Mutating a minibinder against gamma-glutamylcyclotransferase

The starting design was a 91-residue minibinder set against gamma-glutamylcyclotransferase from Thiotrichaceae. Nothing was measured: the structures were predicted, and each effect reflects a computed assessment of the interface.

Target sequence: MACFFGFGSLVNTATHRYQPVTAAKVDGWRRIWVNNKCYEHAFLSVEPDESSAIQGLMAQVPEDDWQELDTREVGYLRRVLTPQEWMTQAHCSDAPAALITSAPTNDTQMYVLQNGEYAQAAKPILWSYLETVLFGYYQWFGPEGVDNFIQSTGAWTSVLDDRSQPIYPRYVPAEGDAAEIIAHKISNLSQTV

Starting binder sequence: SRERRFDLLQAFAFGVISFLNEGDPELLLEVAKEFFGKHEEVEQEFLNELKEIRKNYSDPQEKKLAFFNLFVEFAEKYPEVLGPYSFPPNA

Backbone model:
């Protein structure tokens, strides 16, 4: 059974049904905001960068479900990760060795946006999308994971506050302590960039 | 509504991808009627291009990229038809 490595909304498990999941890291890549012709807003992709790594979520996908996932990710192509590029974050003496040793490293795939360019203000980042992503990172990596996401992501541009009428169809509003933290972080991004 | 356009676009994309991967064409044909509406000539031109993609590619990822590029081309050529639709992004 093949896996994906998610670095955006796929990190938020409320946006999909795939399980089991685990926290993971991909070396040699950085996360970036991109535009392309088919999207009216900026969205996340990745590019090679030998000095960078991306925290994210690995999830198993049944063979028959890849067509539905590919439809969700229509502007992206799957890129197979090498064993050198990824590892799980679940490194502890209590972790099942079978998961680590049986992990389908040759079958772990990452979606990379095609024909993208660095995001610009004319096609802004949606607050509803960014909040969904950051809530996913909060749930898996805590508030430090939200900071890591912001600090490790490039090509930041303006944020359109669409919370009153969310444009992102998979919007998952942040809850609990996460809601105030995330709203504060996004507000600060608008002032800095 | 924006939700209905999103649902229709997702159904259309699924129908296209299914057709390109040798699935049942009936889903695509049904959804395409609603997606293109009265623009039957644009619909037929798009469907003919999908047949060429299915014929000329064997790899599912190459087929998907070809579909995505076709959609971009048609959105530029026929903005009155495809302009209201925008794929929601992800990864």
């Amino acid at each position: 059974m093949a896996c994906f490595f998610g670095f955006g909304s796929l990190v938020n498990t409320a946006t999909h049904r795939y399980q089991p999941v685990t926290a993971a890291k991909v070396d040699g890549w950085r996360r970036i905001w991109v535009n392309n012709k088919c999207y009216e807003h900026a969205f996340l992709s990745v590019e090679p960068d030998e000095s960078s790594a991306i925290q994210g979520l690995m999830a198993q996908v049944p063979e028959d479900d890849w067509q539905e996932l590919d439809t969700r990710e229509v502007g992206y192509l799957r890129r197979v990760l090498t064993p050198q590029e990824w590892m799980t974050q679940a490194h502890c003496s209590d972790a099942p060795a079978a998961l680590i040793t049986s992990a389908p490293t040759n079958d772990t795939q990452m979606y990379v946006l095609q024909n993208g360019e660095y995001a610009q203000a004319a096609k802004p980042i949606l607050w509803s999308y960014l909040e969904t992503v950051l809530f996913g990172y909060y749930q898996w990596f805590g508030p430090e994971g939200v900071d890591n996401f912001i600090q490790s992501t490039g090509a930041w541009t303006s944020v359109l506050d669409d919370r009153s009428q969310p444009i992102y169809p998979r919007y998952v509003p942040a809850e609990g302590d996460a809601a105030e933290i995330i709203a504060h972080k996004i507000s600060n991004l608008s002032q800095t960039v | 509504s924006r939700e209905r356009r999103f649902d229709l676009l997702q159904a259309f994309a699924f129908g296209v991808i299914s057709f390109l991967n040798e699935g049942d064409p009936e889903l695509l044909l049904e959804v395409a009627k609603e997606f293109f509406g009265k623009h039957e000539e644009v619909e037929q031109e798009f469907l003919n291009e999908l047949k060429e993609i299915r014929k000329n590619y064997s790899d599912p990822q190459e087929k998907k990229l070809a579909f995505f590029n076709l959609f971009v081309e048609f959105a530029e050529k026929y903005p009155e038809v495809l302009g209201p639709y925008s794929f929601p992004p992800n990864a």

The binder met the target with two helices and its C-terminal loop. On helix 1, Arg2 and Phe6 rested on target Ile167 and Pro169, while Phe14 and Ile17 lay against the target helix bearing Gln67 and Thr71. Helix 4 ran across the target's Asp70 to Arg78 stretch and on to the loop around Cys38. The binder's tail, Ser86 to Ala91, passed target Tyr39, Phe43 and Tyr168 and ended beside Phe7, Gly8 and Ser9.

The first candidate combined F68M and N69S on helix 4, where Phe68 touched target Cys38 and Gly75 and Asn69 hydrogen-bonded to target Asn115. Computed binding stayed about level, so the starting design remained the current lead. Met68 kept both contacts and added target Val74, while Ser69 found no consistent partner. Methionine could apparently stand in for the ring, although the two mutations may have offset each other.

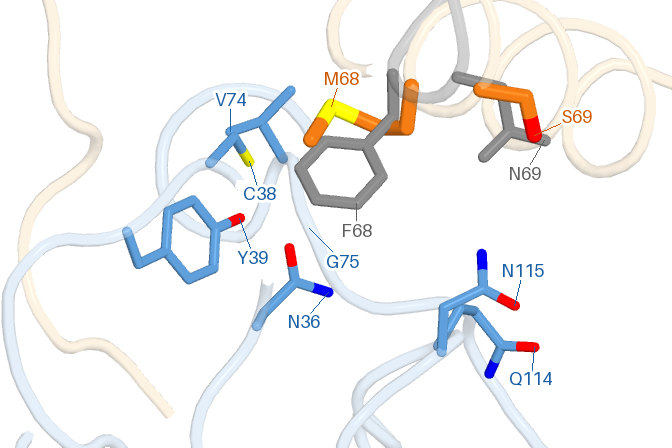
F68M and N69S near target Cys38, Val74, Gly75 and Asn115, with old side chains in gray, new ones in orange and target residues in blue. These views use one predicted model apiece and draw its polar contacts as dashes; the text counts only contacts that most of the models share.

I17E was paired with K64G. Ile17 lay on target Gln67 and Thr71. Lys64, on helix 4, formed a salt bridge with target Asp70 and hydrogen bonds to the backbone of Asp70, Glu73 and Tyr76. The result was a large predicted loss, and the binder could not be placed reliably. Glycine cannot make lysine's side-chain bonds, and glutamate put a charge at a packing position, so either could have been responsible.

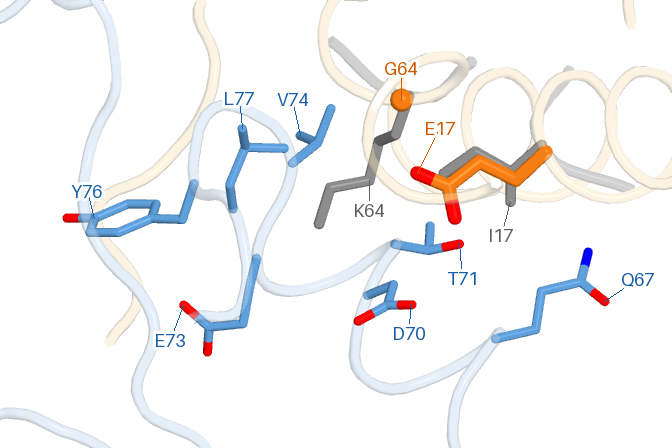
K64G and I17E with target Gln67, Asp70, Thr71, Glu73 and Tyr76.

I17K changed the same isoleucine and came with N90Y in the tail, where Asn90 touched target Glu73 and bonded through its backbone to target Tyr129. This candidate came out far behind in the prediction. Its placement was too uncertain for contacts to be read, and the two effects could not be separated.

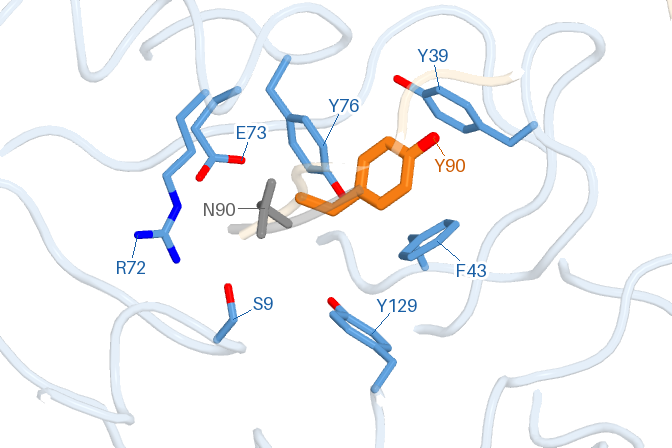
N90Y with target Ser9, Arg72, Glu73 and Tyr129.

F68H put a polar ring where Phe68 met target Cys38 and Gly75. The prediction hardly moved. His68 stayed against Gly75 and hydrogen-bonded to target Tyr39, perhaps making up for the lost packing on Cys38.

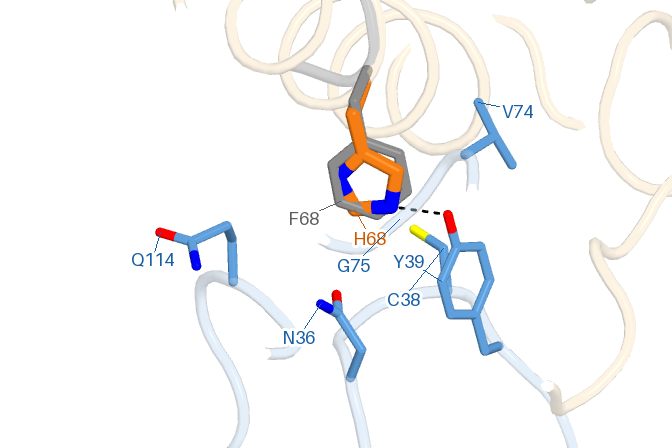
F68H with target Cys38, Tyr39 and Gly75.

F6R replaced the helix 1 ring that rested on target Pro169. Computed binding was essentially unchanged, and the mutation was not kept. Arg6 still lay on the proline and added a hydrogen bond to the backbone of target Ile167, which may have compensated for the missing ring.

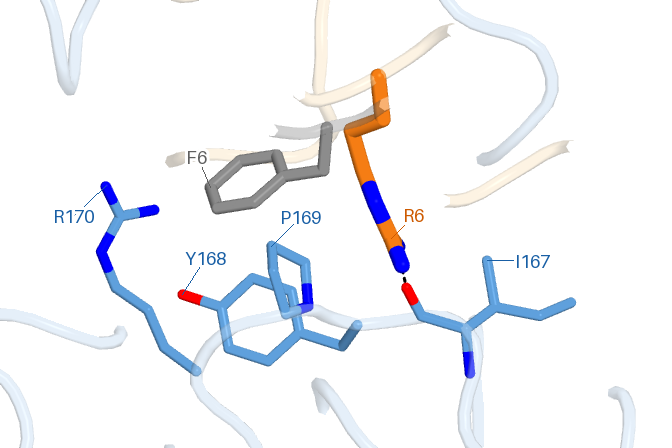
F6R with target Ile167, Tyr168, Pro169 and Arg170.

N69Y exchanged the helix 4 asparagine bonded to target Asn115 for an aromatic residue. It brought a predicted gain and became the current lead. Tyr69 gave up that bond and settled against target Cys38. Binder Phe68 now reached target Tyr39, and the tail's Pro88 and Pro89 picked up target Tyr168 and Tyr129, though a few other contacts lapsed. The larger side chain probably helped seat the helix against the Cys38 loop.

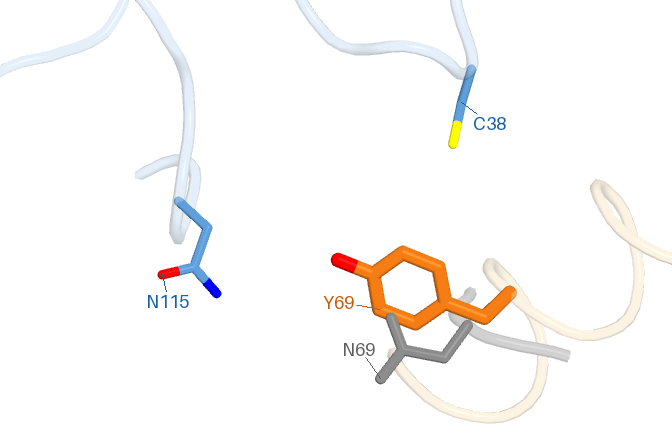
N69Y with target Cys38 and Asn115.

On that background, L65V shortened a helix 4 leucine that touched target Leu77. Computed binding went down. Val65 still touched Leu77, so the contacts did not explain the loss, although valine's shorter reach and lower preference for helices were possible causes.

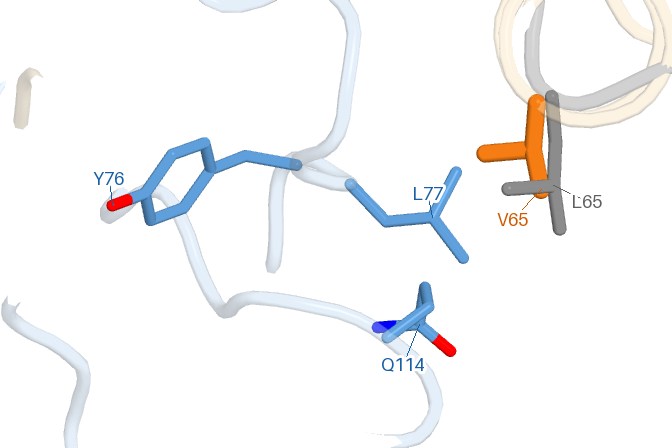
L65V with target Tyr76, Leu77 and Gln114.

F87V removed the tail ring that lay against target Val74. The candidate came out behind the current lead in the prediction. Val87 only grazed target Tyr39, and nearby binder Pro89 traded target Tyr129 and Tyr168 for Tyr39. A large side chain here seemed to help position the rest of the tail.

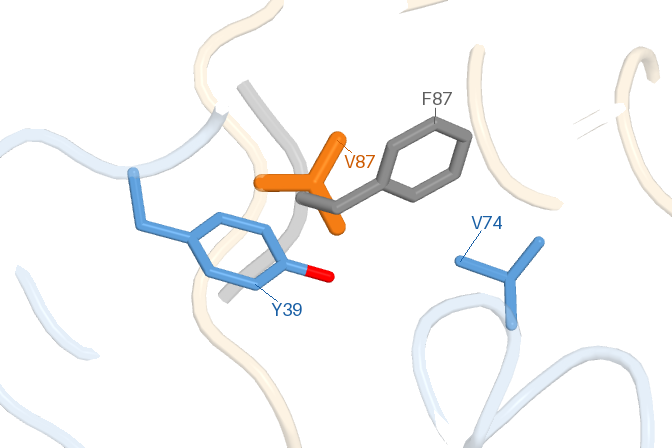
F87V with target Tyr39 and Val74.

N90Y was then tried alone. In the current lead, Asn90 touched target Glu73 and made hydrogen bonds with Tyr129, Tyr168, Arg170 and the Arg72 backbone. A predicted loss followed. Tyr90 leaned on the two target arginines but made none of those bonds, suggesting that packing was a poor substitute in this polar site.

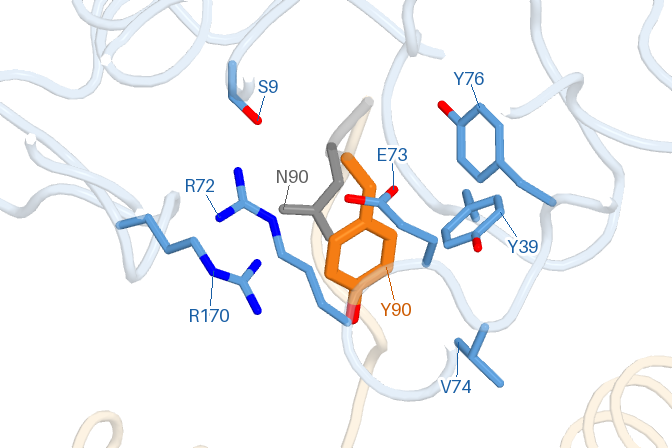
N90Y with target Arg72, Glu73 and Arg170.

F68Y and N90E came together. Phe68 lay on target Cys38, Tyr39, Val74 and Gly75, and Asn90 held the hydrogen bonds just described. The pair came out ahead in the prediction and joined N69Y in the current lead. Tyr68 kept most of the packing and added a hydrogen bond to target Asn36. Glu90 formed salt bridges with target Arg72 and Arg170, along with side-chain or backbone hydrogen bonds to Ser9, Tyr76, Tyr129 and Tyr168. The two arginines plausibly outweighed repulsion from nearby target Glu73, but neither mutation could be given sole credit.

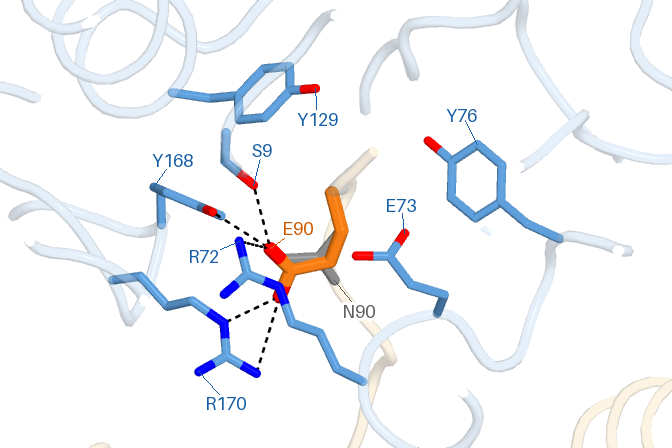
N90E with target Ser9, Arg72, Glu73, Tyr168 and Arg170.

F6R was revisited in this new setting, where Phe6 touched both Pro169 and Arg170 of the target. Computed binding fell sharply. Arg6 kept only Pro169, without its earlier bond to the Ile167 backbone. A positive charge may have been less welcome now that target Arg170 was paired with binder Glu90. Whatever the cause, tolerance in one background had not carried over to another.

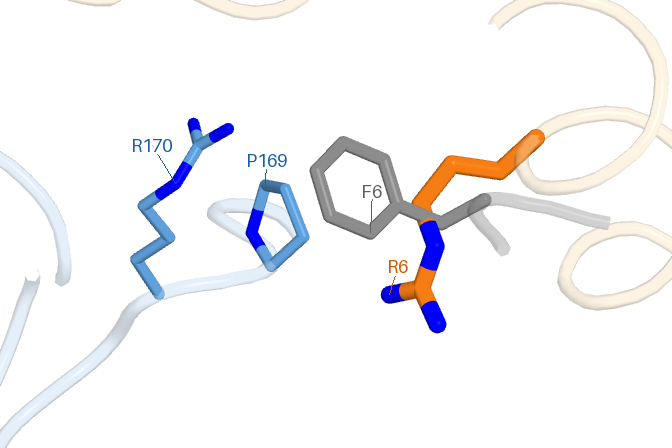
F6R with target Pro169 and Arg170.

F6V put a small, uncharged side chain in place of the same ring over target Pro169 and Arg170. The predicted loss was large. Val6 also touched only Pro169, so charge could not explain both losses, and the missing contact with Arg170 was a plausible shared cause.

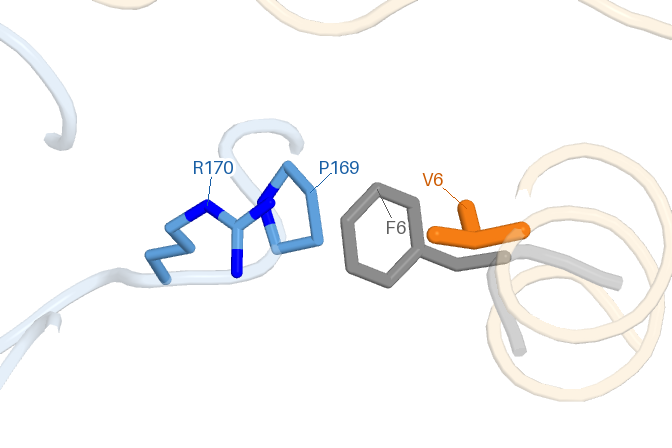
F6V with target Pro169 and Arg170.

E90F replaced the tail glutamate that bridged target Arg72 and Arg170. It finished far behind in the prediction. Phe90 touched both arginines, but the salt bridges and hydrogen bonds were gone. As with tyrosine, a ring apparently could not satisfy the polar groups around it.

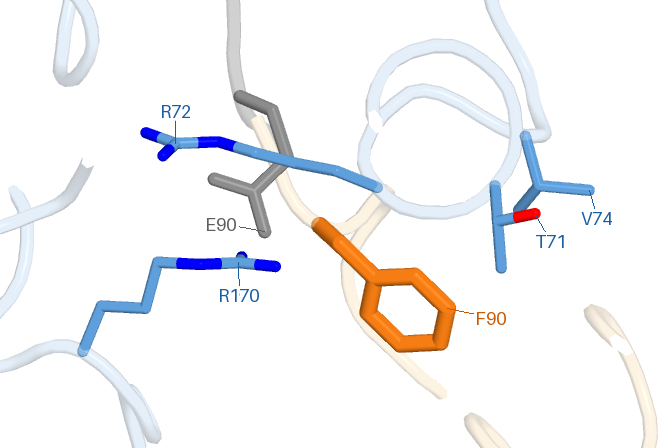
E90F with target Arg72 and Arg170, the old binder laid onto the new pose.

Y68N shrank the helix 4 residue that bonded to target Asn36 and covered Tyr39, Val74 and Gly75. Computed binding dropped steeply. Asn68 reached only Gly75. Since methionine and histidine had been tolerated earlier, the likely problem was too little bulk and reach, more than polarity itself.

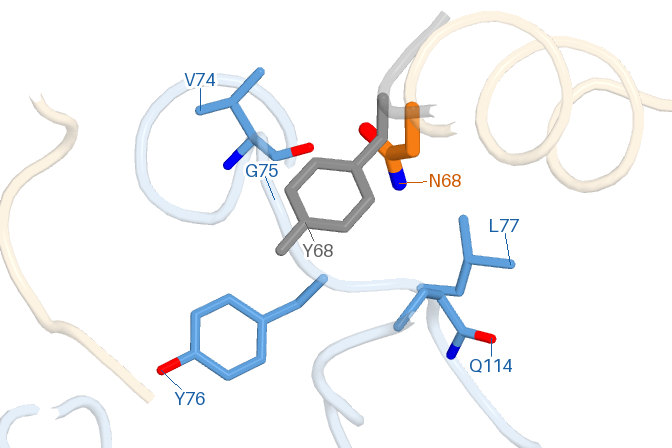
Y68N with target Val74, Gly75 and Tyr76, the old binder laid onto the new pose.

Q10Y was combined with K64L. Gln10, on helix 1, only brushed target Thr71, Arg72 and Arg170, while Lys64 held its salt bridge to target Asp70 and its backbone hydrogen bonds. The pair gave a large predicted loss. Tyr10 rested on Thr71, and Leu64 touched Asp70 with no polar bonds. Losing the lysine's charged tip was the likelier cause, though the tyrosine's share was unknown.

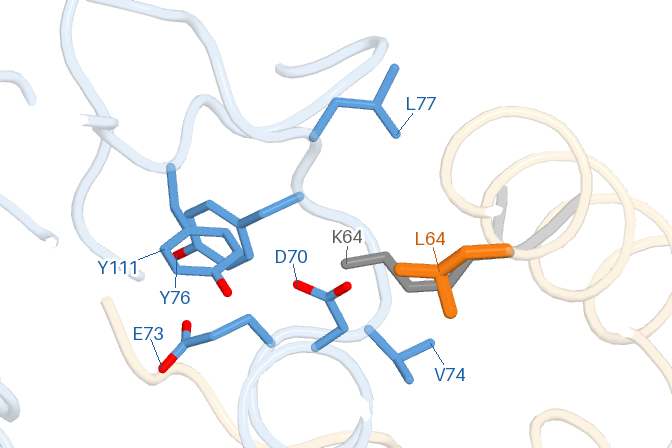
K64L with target Asp70, Glu73, Val74 and Tyr76.

S18F and S86F replaced two serines: Ser18 on helix 1, which skimmed target Gln67, and Ser86 in the tail, which touched target Tyr39. In the prediction this candidate trailed by a wide margin. Phe18 met Gln67, and Phe86 met target Cys38 and Tyr39, but binder Phe14, Phe87 and Pro88 lost target Thr71, Val74 and Tyr168, respectively. One or both new rings may have displaced their neighbours.

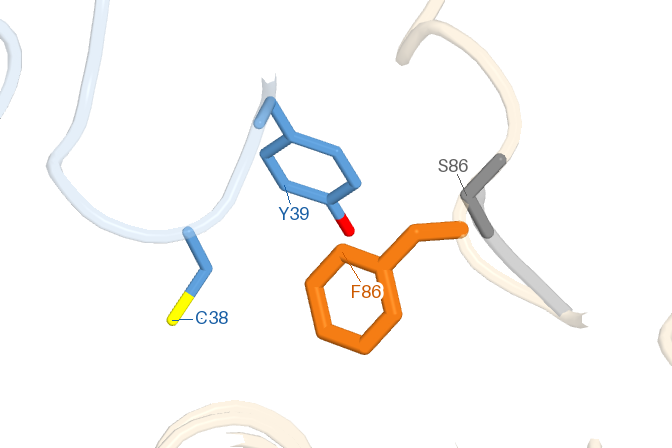
S86F with target Cys38 and Tyr39.

P88F changed the tail proline lying on target Tyr168 and Pro169. Computed binding went down a long way. Phe88 kept both partners and added target Phe43 and Ile167, so its own contacts did not account for the loss. Binder Ser86 and Pro89 came away from target Tyr39 and Tyr129, hinting that proline's rigid backbone had helped shape the tail.

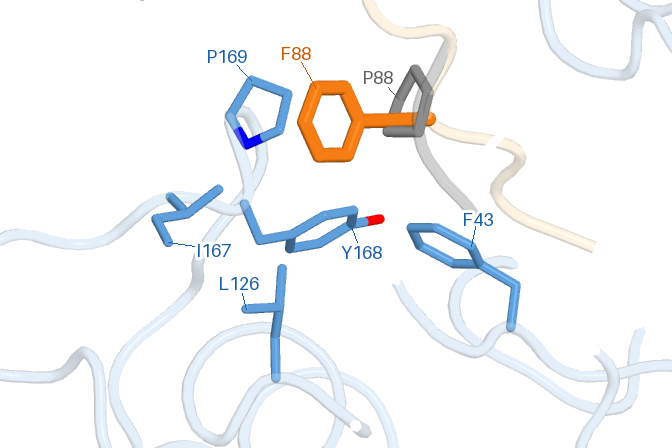
P88F with target Phe43, Ile167, Tyr168 and Pro169.

K64R swapped one positive residue for another where Lys64 engaged target Asp70 and the backbone of Asp70, Glu73 and Tyr76. The outcome was a large predicted loss. Arg64 preserved the salt bridge, but of the backbone bonds only the one to Tyr76 remained. Lysine's compact ammonium group probably fitted this cluster of carbonyl oxygens better than arginine's broad, flat tip.

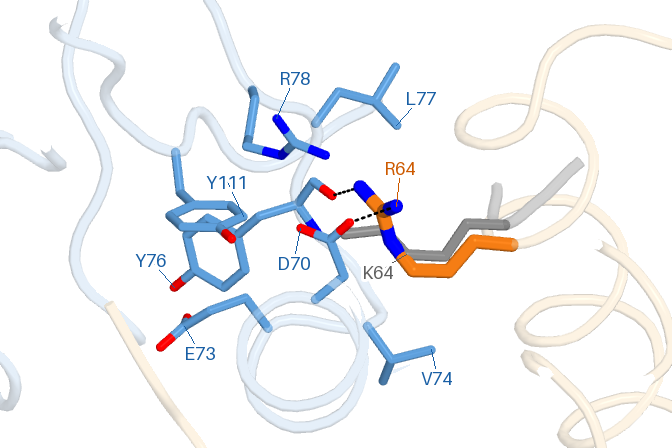
K64R with target Asp70, Glu73, Val74 and Tyr76.

The best design overall carried F68Y, N69Y and N90E. It came out far ahead of the start in the prediction, with a confidently modelled interface.

Final binder sequence: SRERRFDLLQAFAFGVISFLNEGDPELLLEVAKEFFGKHEEVEQEFLNELKEIRKNYSDPQEKKLAFYYLFVEFAEKYPEVLGPYSFPPEA

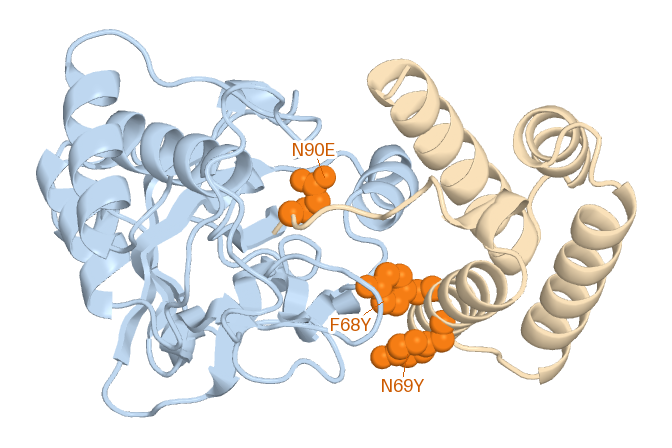
The final complex, with the target in pale blue, the binder in pale orange and the side chains changed by F68Y, N69Y and N90E as orange spheres.

Taken together, the predictions favored two charged anchors on the binder: lysine at 64, for target Asp70 and the neighbouring backbone carbonyls, and glutamate at 90, between target Arg72 and Arg170. On helix 4 they favored a sizeable side chain at 68 over target Tyr39, Val74 and Gly75, with tyrosine also reaching Asn36. They preferred leucine to valine at 65, and tyrosine at 69, which first touched target Cys38 and in the final model hydrogen-bonded to Asn115. Binder Phe6 suited target Pro169 and Arg170, while Phe87 and Pro88 appeared to hold the tail in position. Binder Ile17 was only changed alongside other residues, so its role remained open.

The changes to avoid, by these predictions, were replacing Lys64 even with arginine, putting a ring at 90, shrinking the side chains at 6, 68 or 87, and using arginine at 6 in the final background. Phenylalanine at 88, or at 18 and 86 together, also lowered computed binding, even though the new rings themselves touched more of the target.